# Design review: a nanobody against pyridoxamine 5'-phosphate oxidase

The target is pyridoxamine 5'-phosphate oxidase from Actinomycetes.

Target sequence: MSVKVDLDRLSGTLADFTFAYLVTVGDDFRAHTVAVSPVLSGGTFDVGPVGNGTRRNTSAHPDVTLVWPPHDPGGHSLIVDGRGRVDGDAVTVTPVGAVLHRPAPT

Starting nanobody, numbered sequentially along the chain: QVQLQESGGGLVQAGGSLRLSCAASGYTVSFKLSGWYRQAPGKEREFVAAISLSGSTKYADSVKGRFTISRDNAKNTVYLQMNSLKPEDTAVYYCAAASLGINAETYWGQGTQVTVSS

In silico complex, binder last:
């Protein structure tokens, strides 16, 4: 269940969120997830330093996802699909789409 | 439920060509990565090729320049064009796909046999 978020509204939407997970995929077709604190600047996320596995996945398969969990119970997650780029030990992510996602009501 | 169905395998002479297809059925799911593995008798599965949702591709060194992966989003189908086939390409070829996000999952097909004769 998702509601589209326009990319030019990301910085406002991000005010309700704190940290994220970067999700990448390896040659084994398995997801690899790490906790990150991305910073949006000039329309691109600086994800900061990440481990070898995440960098290898991003270089090989640059379509990645950032997921911010809800701050409050029952809130929305922010999901940003983007293209990752490795620069040294760090990753940057250029967004291509974003949604707010909420599980079915309990 | 998502199912992957391979087709296009068979017997071909060395130097020949085959085109494999992998059609997805079930949910309408956007795969972040789709691709192919292969397994020859007595060997472990080996990565062959992958294509991302945005069209980025990766190939194993042993197939670069001979194999081309492509995707038709309207048909939810991934293709592997295999040219200049060699006997060492003989294997069962498996389709694979991954969804990413909150509920990441990996899907595998049942495999299709490719046999390249001398």
């Amino acid at each position: 269940m998702s509601v589209k978020v326009d990319l030019d509204r990301l910085s406002g939407t991000l005010a309700d969120f704190t940290f994220a997970y970067l999700v990448t995929v390896g040659d084994d077709f398995r997801a690899h997830t790490v906790a990150v604190s991305p910073v949006l600047s000039g329309g691109t996320f600086d994800v900061g330093p990440v481990g070898n596995g995440t960098r290898r996945n991003t270089s090989a398969h640059p379509d990645v996802t950032l997921v911010w969990p809800p701050h409050d119970p029952g809130g929305h997650s922010l999901i940003v699909d983007g293209r990752g780029r490795v620069d040294g030990d760090a990753v940057t992510v250029t967004p291509v789409g974003a949604v707010l996602h909420r599980p079915a009501p309990t | 439920q998502v199912q992957l169905q391979e087709s296009g395998g068979g017997l071909v002479q060395a130097g020949g060509s085959l085109r494999l297809s992998c059609a997805a059925s079930g949910y309408t799911v956007s795969f972040k990565l789709s691709g192919w593995y292969r397994q020859a008798p007595g060997k472990e599965r080996e990565f062959v090729a992958a294509i991302s949702l945005s069209g980025s591709t990766k190939y194993a060194d042993s197939v670069k320049g001979r194999f081309t992966i492509s995707r038709d989003n309207a048909k939810n189908t991934v293709y592997l064009q295999m040219n200049s086939l060699k006997p060492e390409d003989t294997a069962v070829y498996y389709c694979a796909a991954a969804s990413l996000g909150i509920n990441a999952e990996t899907y595998w097909g049942q495999g299709t046999q490719v046999t390249v004769s001398s």

Every structure and binding outcome here comes from computation rather than experiment.

## Trial 1: L to G at position 33, A to P at position 104

The starting design is the first reference, the best design so far against which a trial is judged. Its L33, in CDR1, rests against target V25, F29 and H61, while A104, in CDR3, grazes target A31. The pair of substitutions is predicted to impair binding severely.

The variant has no reliable placement on the target. Glycine removes a hydrophobic side chain and proline constrains the backbone, but this trial cannot separate their effects.

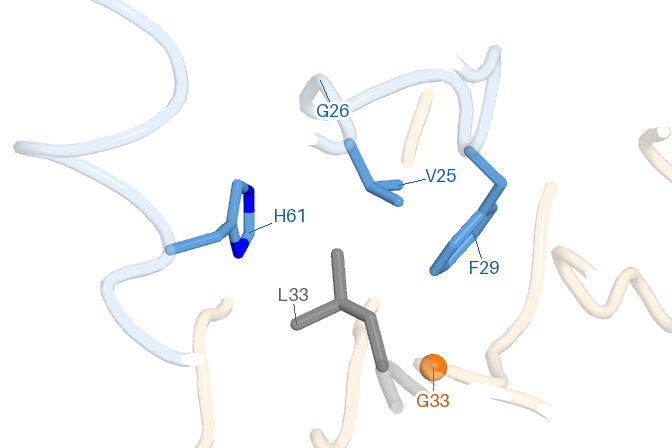
L to G at position 33, with the old side chain in gray, the new residue in orange and target V25, G26, F29 and H61 in blue. Dashes in these pictures mark polar contacts in a single prediction; a bond that most other predictions lack is treated as absent in the text.

## Trial 2: K to Y at position 58, I to A at position 102

Binder K58, in CDR2, forms a salt bridge with target D27 and touches A60 and H61. Binder I102, in CDR3, lies against target V67, I79 and H101. For these substitutions, the model expects binding to fall sharply.

No dependable complex emerges. Tyrosine gives up the positive charge and alanine gives up most of a nonpolar side chain, so either loss, or both, could be responsible.

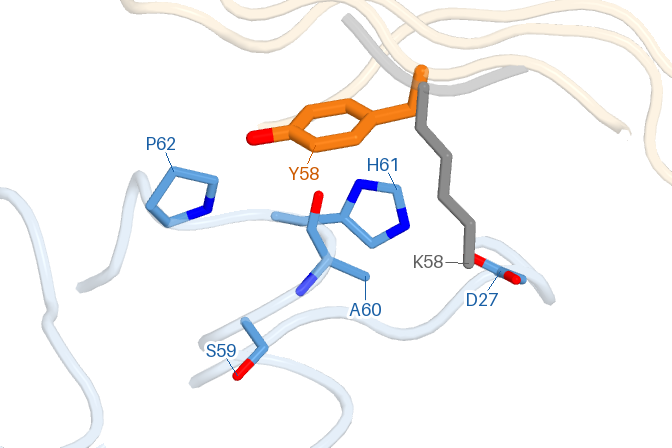
K to Y at position 58, with the variant laid onto the reference pose beside target D27, A60, H61 and P62.

## Trial 3: L to D at position 33

This substitution changes only the binder leucine that meets target V25, F29 and H61. The variant's affinity is estimated to be far lower than that of the reference.

The model cannot settle on a bound arrangement. A likely reason is that aspartate is costly to bury against valine and phenylalanine, which offer its charge nothing in exchange for lost water.

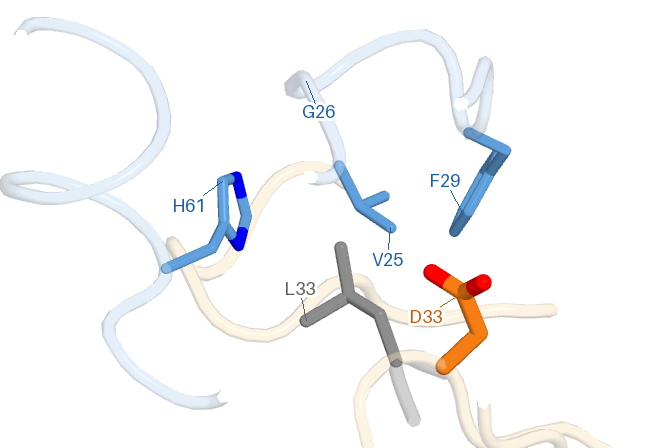
L to D at position 33, near target V25, G26, F29 and H61.

## Trial 4: K to S at position 32, L to Y at position 100

Binder K32, in CDR1, makes a salt bridge with target D81. Binder L100, in CDR3, sits on target V23, T24, V25 and A31. Together, the substitutions weaken predicted binding greatly.

The complex is too uncertain to show new contacts. Serine cannot keep the salt bridge, and tyrosine may be too large for the leucine's place, but neither effect is isolated here.

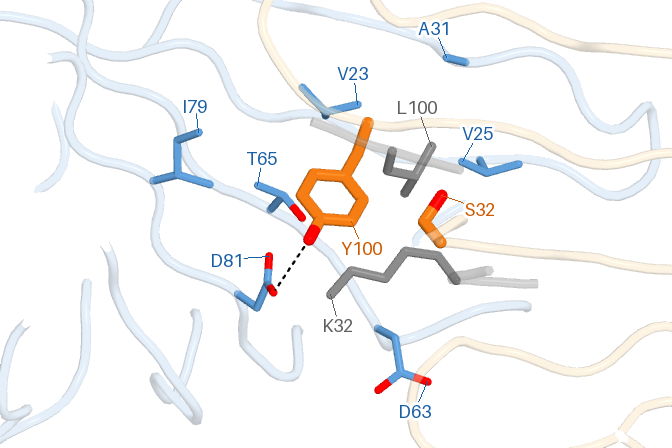
K to S at position 32 and L to Y at position 100, with target residues including V23, V25, A31 and D81.

## Trial 5: S to T at position 99, E to K at position 105

Neither of these CDR3 residues keeps up a contact with the target. For this pair, the model expects binding to rise, and the variant becomes the reference.

Binder T99 and K105 also make no lasting contact, so the interface does not explain the gain. Branched threonine might steady the loop, or the charge reversal might suit a site that includes target D27, D28, D63 and D81. Neither substitution can be credited alone.

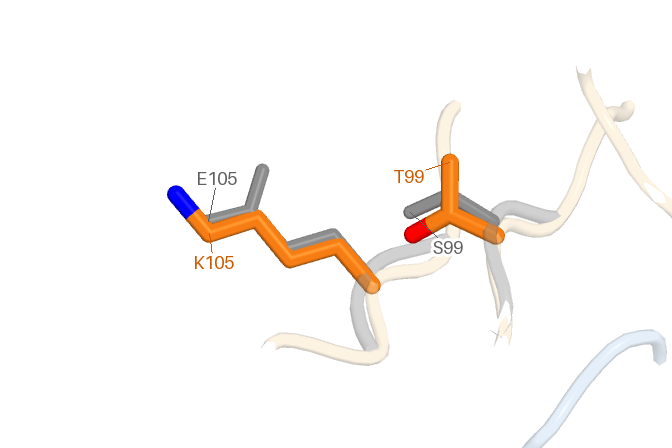
S to T at position 99 and E to K at position 105, with no target residue near enough to draw.

## Trial 6: S to D at position 34

Binder S34, in CDR1, only brushes target F29. The aspartate variant's affinity is estimated to be far below that of the reference.

No trustworthy pose is found. The substitution probably pushes a larger, charged group against the aromatic ring, which suggests that even a marginal contact can restrict what a position accepts.

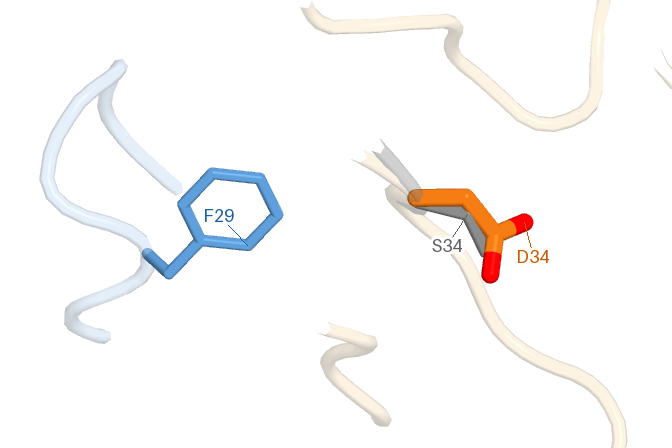
S to D at position 34, beside target F29.

## Trial 7: A to Y at position 104

Binder A104 sits just within reach of target A31. Tyrosine here is predicted to impair binding heavily.

The model no longer places the nanobody with confidence. There may be too little room for an aromatic ring between CDR3 and the target strand that carries A31.

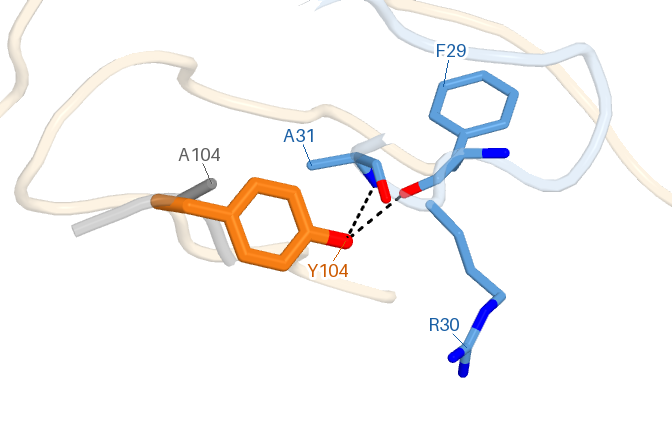
A to Y at position 104, near target F29, R30 and A31.

## Trial 8: L to Y at position 100

Binder L100 covers target V23, T24, V25 and A31, and this time binder K32 stays in place. For tyrosine alone, the model expects binding to fall steeply.

The bound geometry is unresolved. The longer, rigid ring and its hydroxyl probably fit this nonpolar patch poorly. That could be enough to account for trial 4, leaving the effect of serine at position 32 unknown.

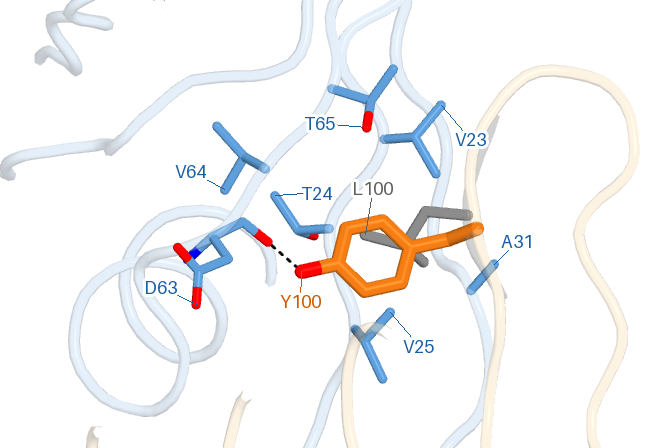
L to Y at position 100, with target residues including V23, T24, V25 and A31.

## Trial 9: A to P at position 104

Binder A104 makes only glancing contact with target A31. The proline variant's affinity is estimated to be higher than that of the reference, and it becomes the new reference, keeping T99 and K105.

Binder P104 now rests against target A31. Its compact ring probably adds nonpolar contact where tyrosine is too bulky, and it may also stiffen the loop. This points to glycine at position 33 as the likelier problem in trial 1, although the backgrounds differ.

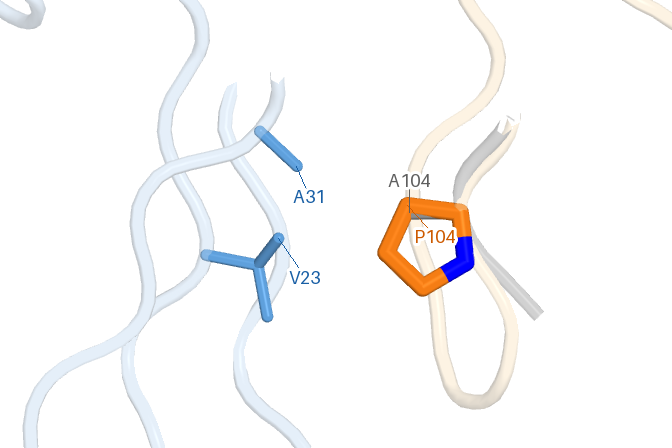
A to P at position 104, beside target V23 and A31.

## Trial 10: L to N at position 33

In the reference, binder L33 still lies on target V25, F29 and H61. Asparagine in its place causes a large loss of modelled binding.

No convincing complex forms. Asparagine is neutral and close to leucine in size, so charge alone is unlikely to explain the aspartate result. The position appears to need hydrophobic character.

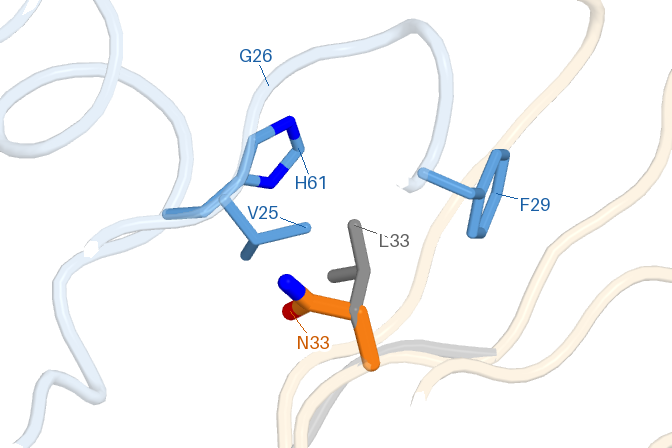
L to N at position 33, with the variant laid onto the reference pose near target V25, G26, F29 and H61.

## Trial 11: S to V at position 56

Binder S56, in CDR2, forms a hydrogen bond with target R83. For valine, the model expects binding to rise, and the substitution joins T99, K105 and P104 in the reference.

Binder V56 trades that bond for contact with target P62. Elsewhere, binder I102 regains contact with target V67, while binder A50 and K58 lose touch with target F29 and A60, respectively. Covering the proline ring may be worth more than a hydrogen bond that water can replace, though the other shifts could contribute.

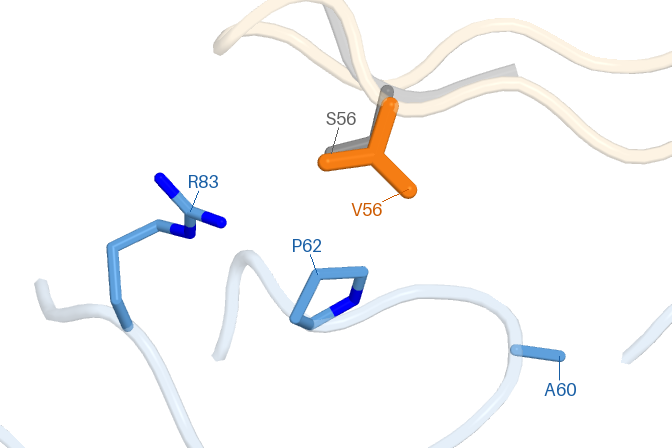
S to V at position 56, near target A60, P62 and R83.

## Trial 12: G to T at position 101, T to Y at position 106

In CDR3, binder G101 skims target V23, T65 and V67. Binder T106 leans on target F29 and hydrogen-bonds to its backbone. The double variant's affinity is estimated to be much lower than that of the reference.

Its position on the target is uncertain. Threonine may crowd a turn that needs glycine, and tyrosine probably cannot reproduce the backbone hydrogen bond. Either could drive the loss.

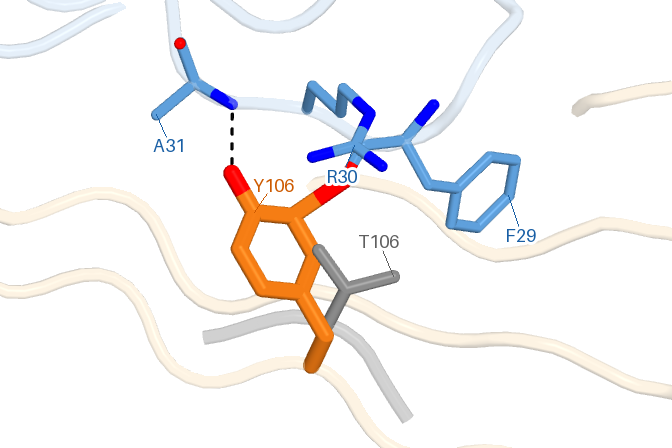
T to Y at position 106, beside target F29, R30 and A31.

## Trial 13: S to D at position 30

Binder S30, in CDR1, has no consistent partner on the target. Aspartate here leaves predicted binding about where it is, and the reference stands.

Binder D30 likewise stays out of contact. Its charge can probably remain in water, unlike an aspartate at position 33 or 34.

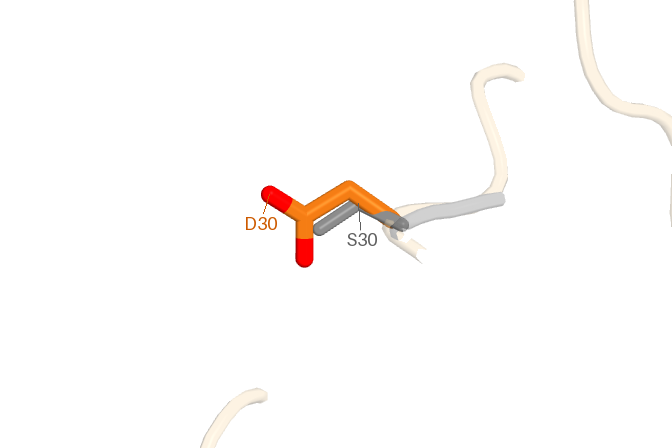
S to D at position 30, with no target residue close enough to show.

## Trial 14: N to S at position 103

Binder N103 lies between two contacting CDR3 residues but does not itself engage the target steadily. For serine, the model expects binding to hold, so the reference keeps N103.

Binder S103 finds no regular partner either. Exchanging one small polar side chain for another probably disturbs the loop very little.

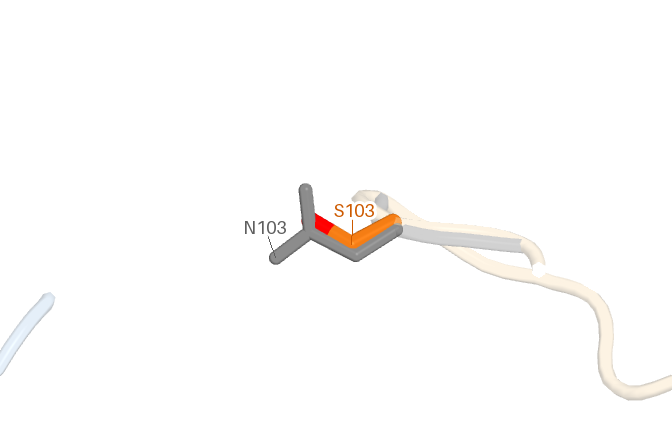
N to S at position 103, with no target residue within drawing range.

## Trial 15: L to V at position 100

In the current reference, binder L100 touches target V23, T24 and A31. The valine variant's affinity is estimated to be lower than that of the reference.

Of those partners, V100 keeps only V23. Binder A50 and A98 gain contact with target F29 and V25, respectively, while binder S54 and I102 lose their packing against target R83 and V67. Valine seems to have suitable chemistry but too little reach, consistent with a milder loss than tyrosine causes.

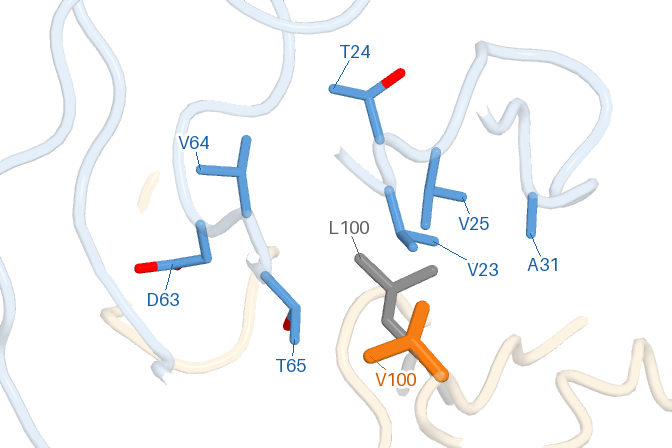
L to V at position 100, with target residues including V23, T24, V25 and A31.

## Trial 16: S to D at position 30, I to L at position 102

Binder S30 makes no persistent contact, whereas I102 sits against target V67, I79 and H101. The pair hardly moves predicted binding and is not carried forward.

Binder D30 remains unengaged, while L102 keeps the isoleucine's partners and adds target S77. Since D30 alone is about neutral, position 102 appears to accept either hydrophobic shape, with no evident benefit from the extra contact.

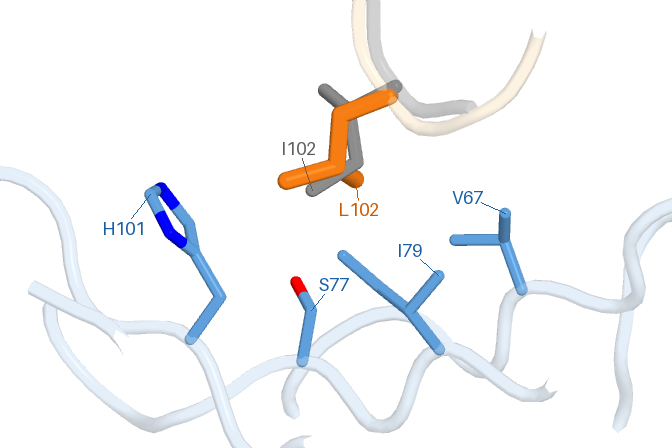
I to L at position 102, near target V67, S77, I79 and H101.

## Trial 17: L to T at position 33, A to F at position 96

Binder L33 meets target V25, F29 and H61, and binder A96, in CDR3, also touches that F29. For these substitutions, the model expects binding to fall sharply.

The nanobody adopts a different pose. Its T33 touches target V39 and hydrogen-bonds to D46, while its F96 rests on target S41. Losing leucine, crowding target F29 with another ring, or both may spoil the original fit, and the new contacts do not appear to compensate.

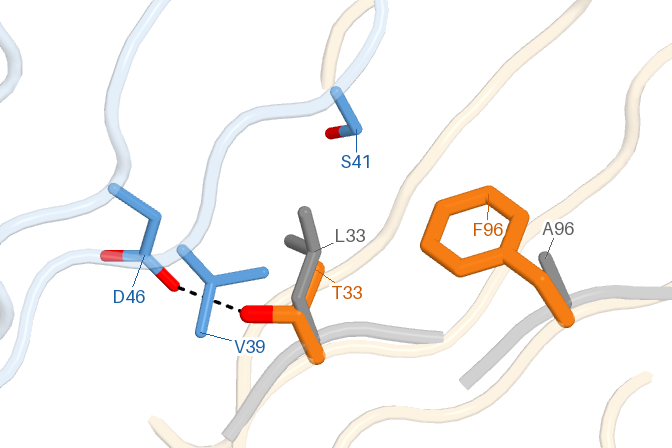
L to T at position 33 and A to F at position 96, with the reference binder laid onto the new pose near target V39, S41 and D46.

## The resulting design

The best design is the variant from trial 11. It carries S to V at position 56, S to T at position 99, A to P at position 104 and E to K at position 105. Its predicted binding is far better than that of the starting nanobody, and its interface is modelled with confidence.

Final sequence: QVQLQESGGGLVQAGGSLRLSCAASGYTVSFKLSGWYRQAPGKEREFVAAISLSGVTKYADSVKGRFTISRDNAKNTVYLQMNSLKPEDTAVYYCAAATLGINPKTYWGQGTQVTVSS

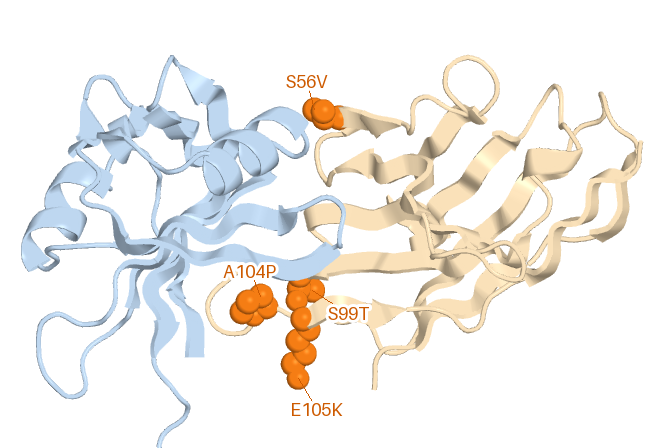
The whole final complex, with the target in pale blue, the binder in pale orange and side chains that differ from the start as orange spheres.

## What this target wants from a binder

The predictions favor closely fitted hydrophobic side chains over the target's strands. Target F29 is surrounded by binder L33, A96, A98 and T106, along with framework Y37 and F47. Leucine is the best residue tried at binder positions 33 and 100. Position 102 takes isoleucine or leucine against target V67 and I79, while binder P104 and V56 suit target A31 and P62.

The favored design also keeps its polar contacts. Binder K32 and K58 form salt bridges with target D81 and D27. Binder S52, S54 and the L53 backbone hydrogen-bond to target D63, and binder Y37 and T106 bond to the target backbone. No trial tests these individually, so keeping them is a cautious default. Binder T99 and K105 are favored as a pair, and positions 30 and 103 tolerate the polar substitutions tried.

The predictions argue against polar or charged residues at binder position 33, aspartate at 34, tyrosine at 100 or 104, and shortening L100 to valine.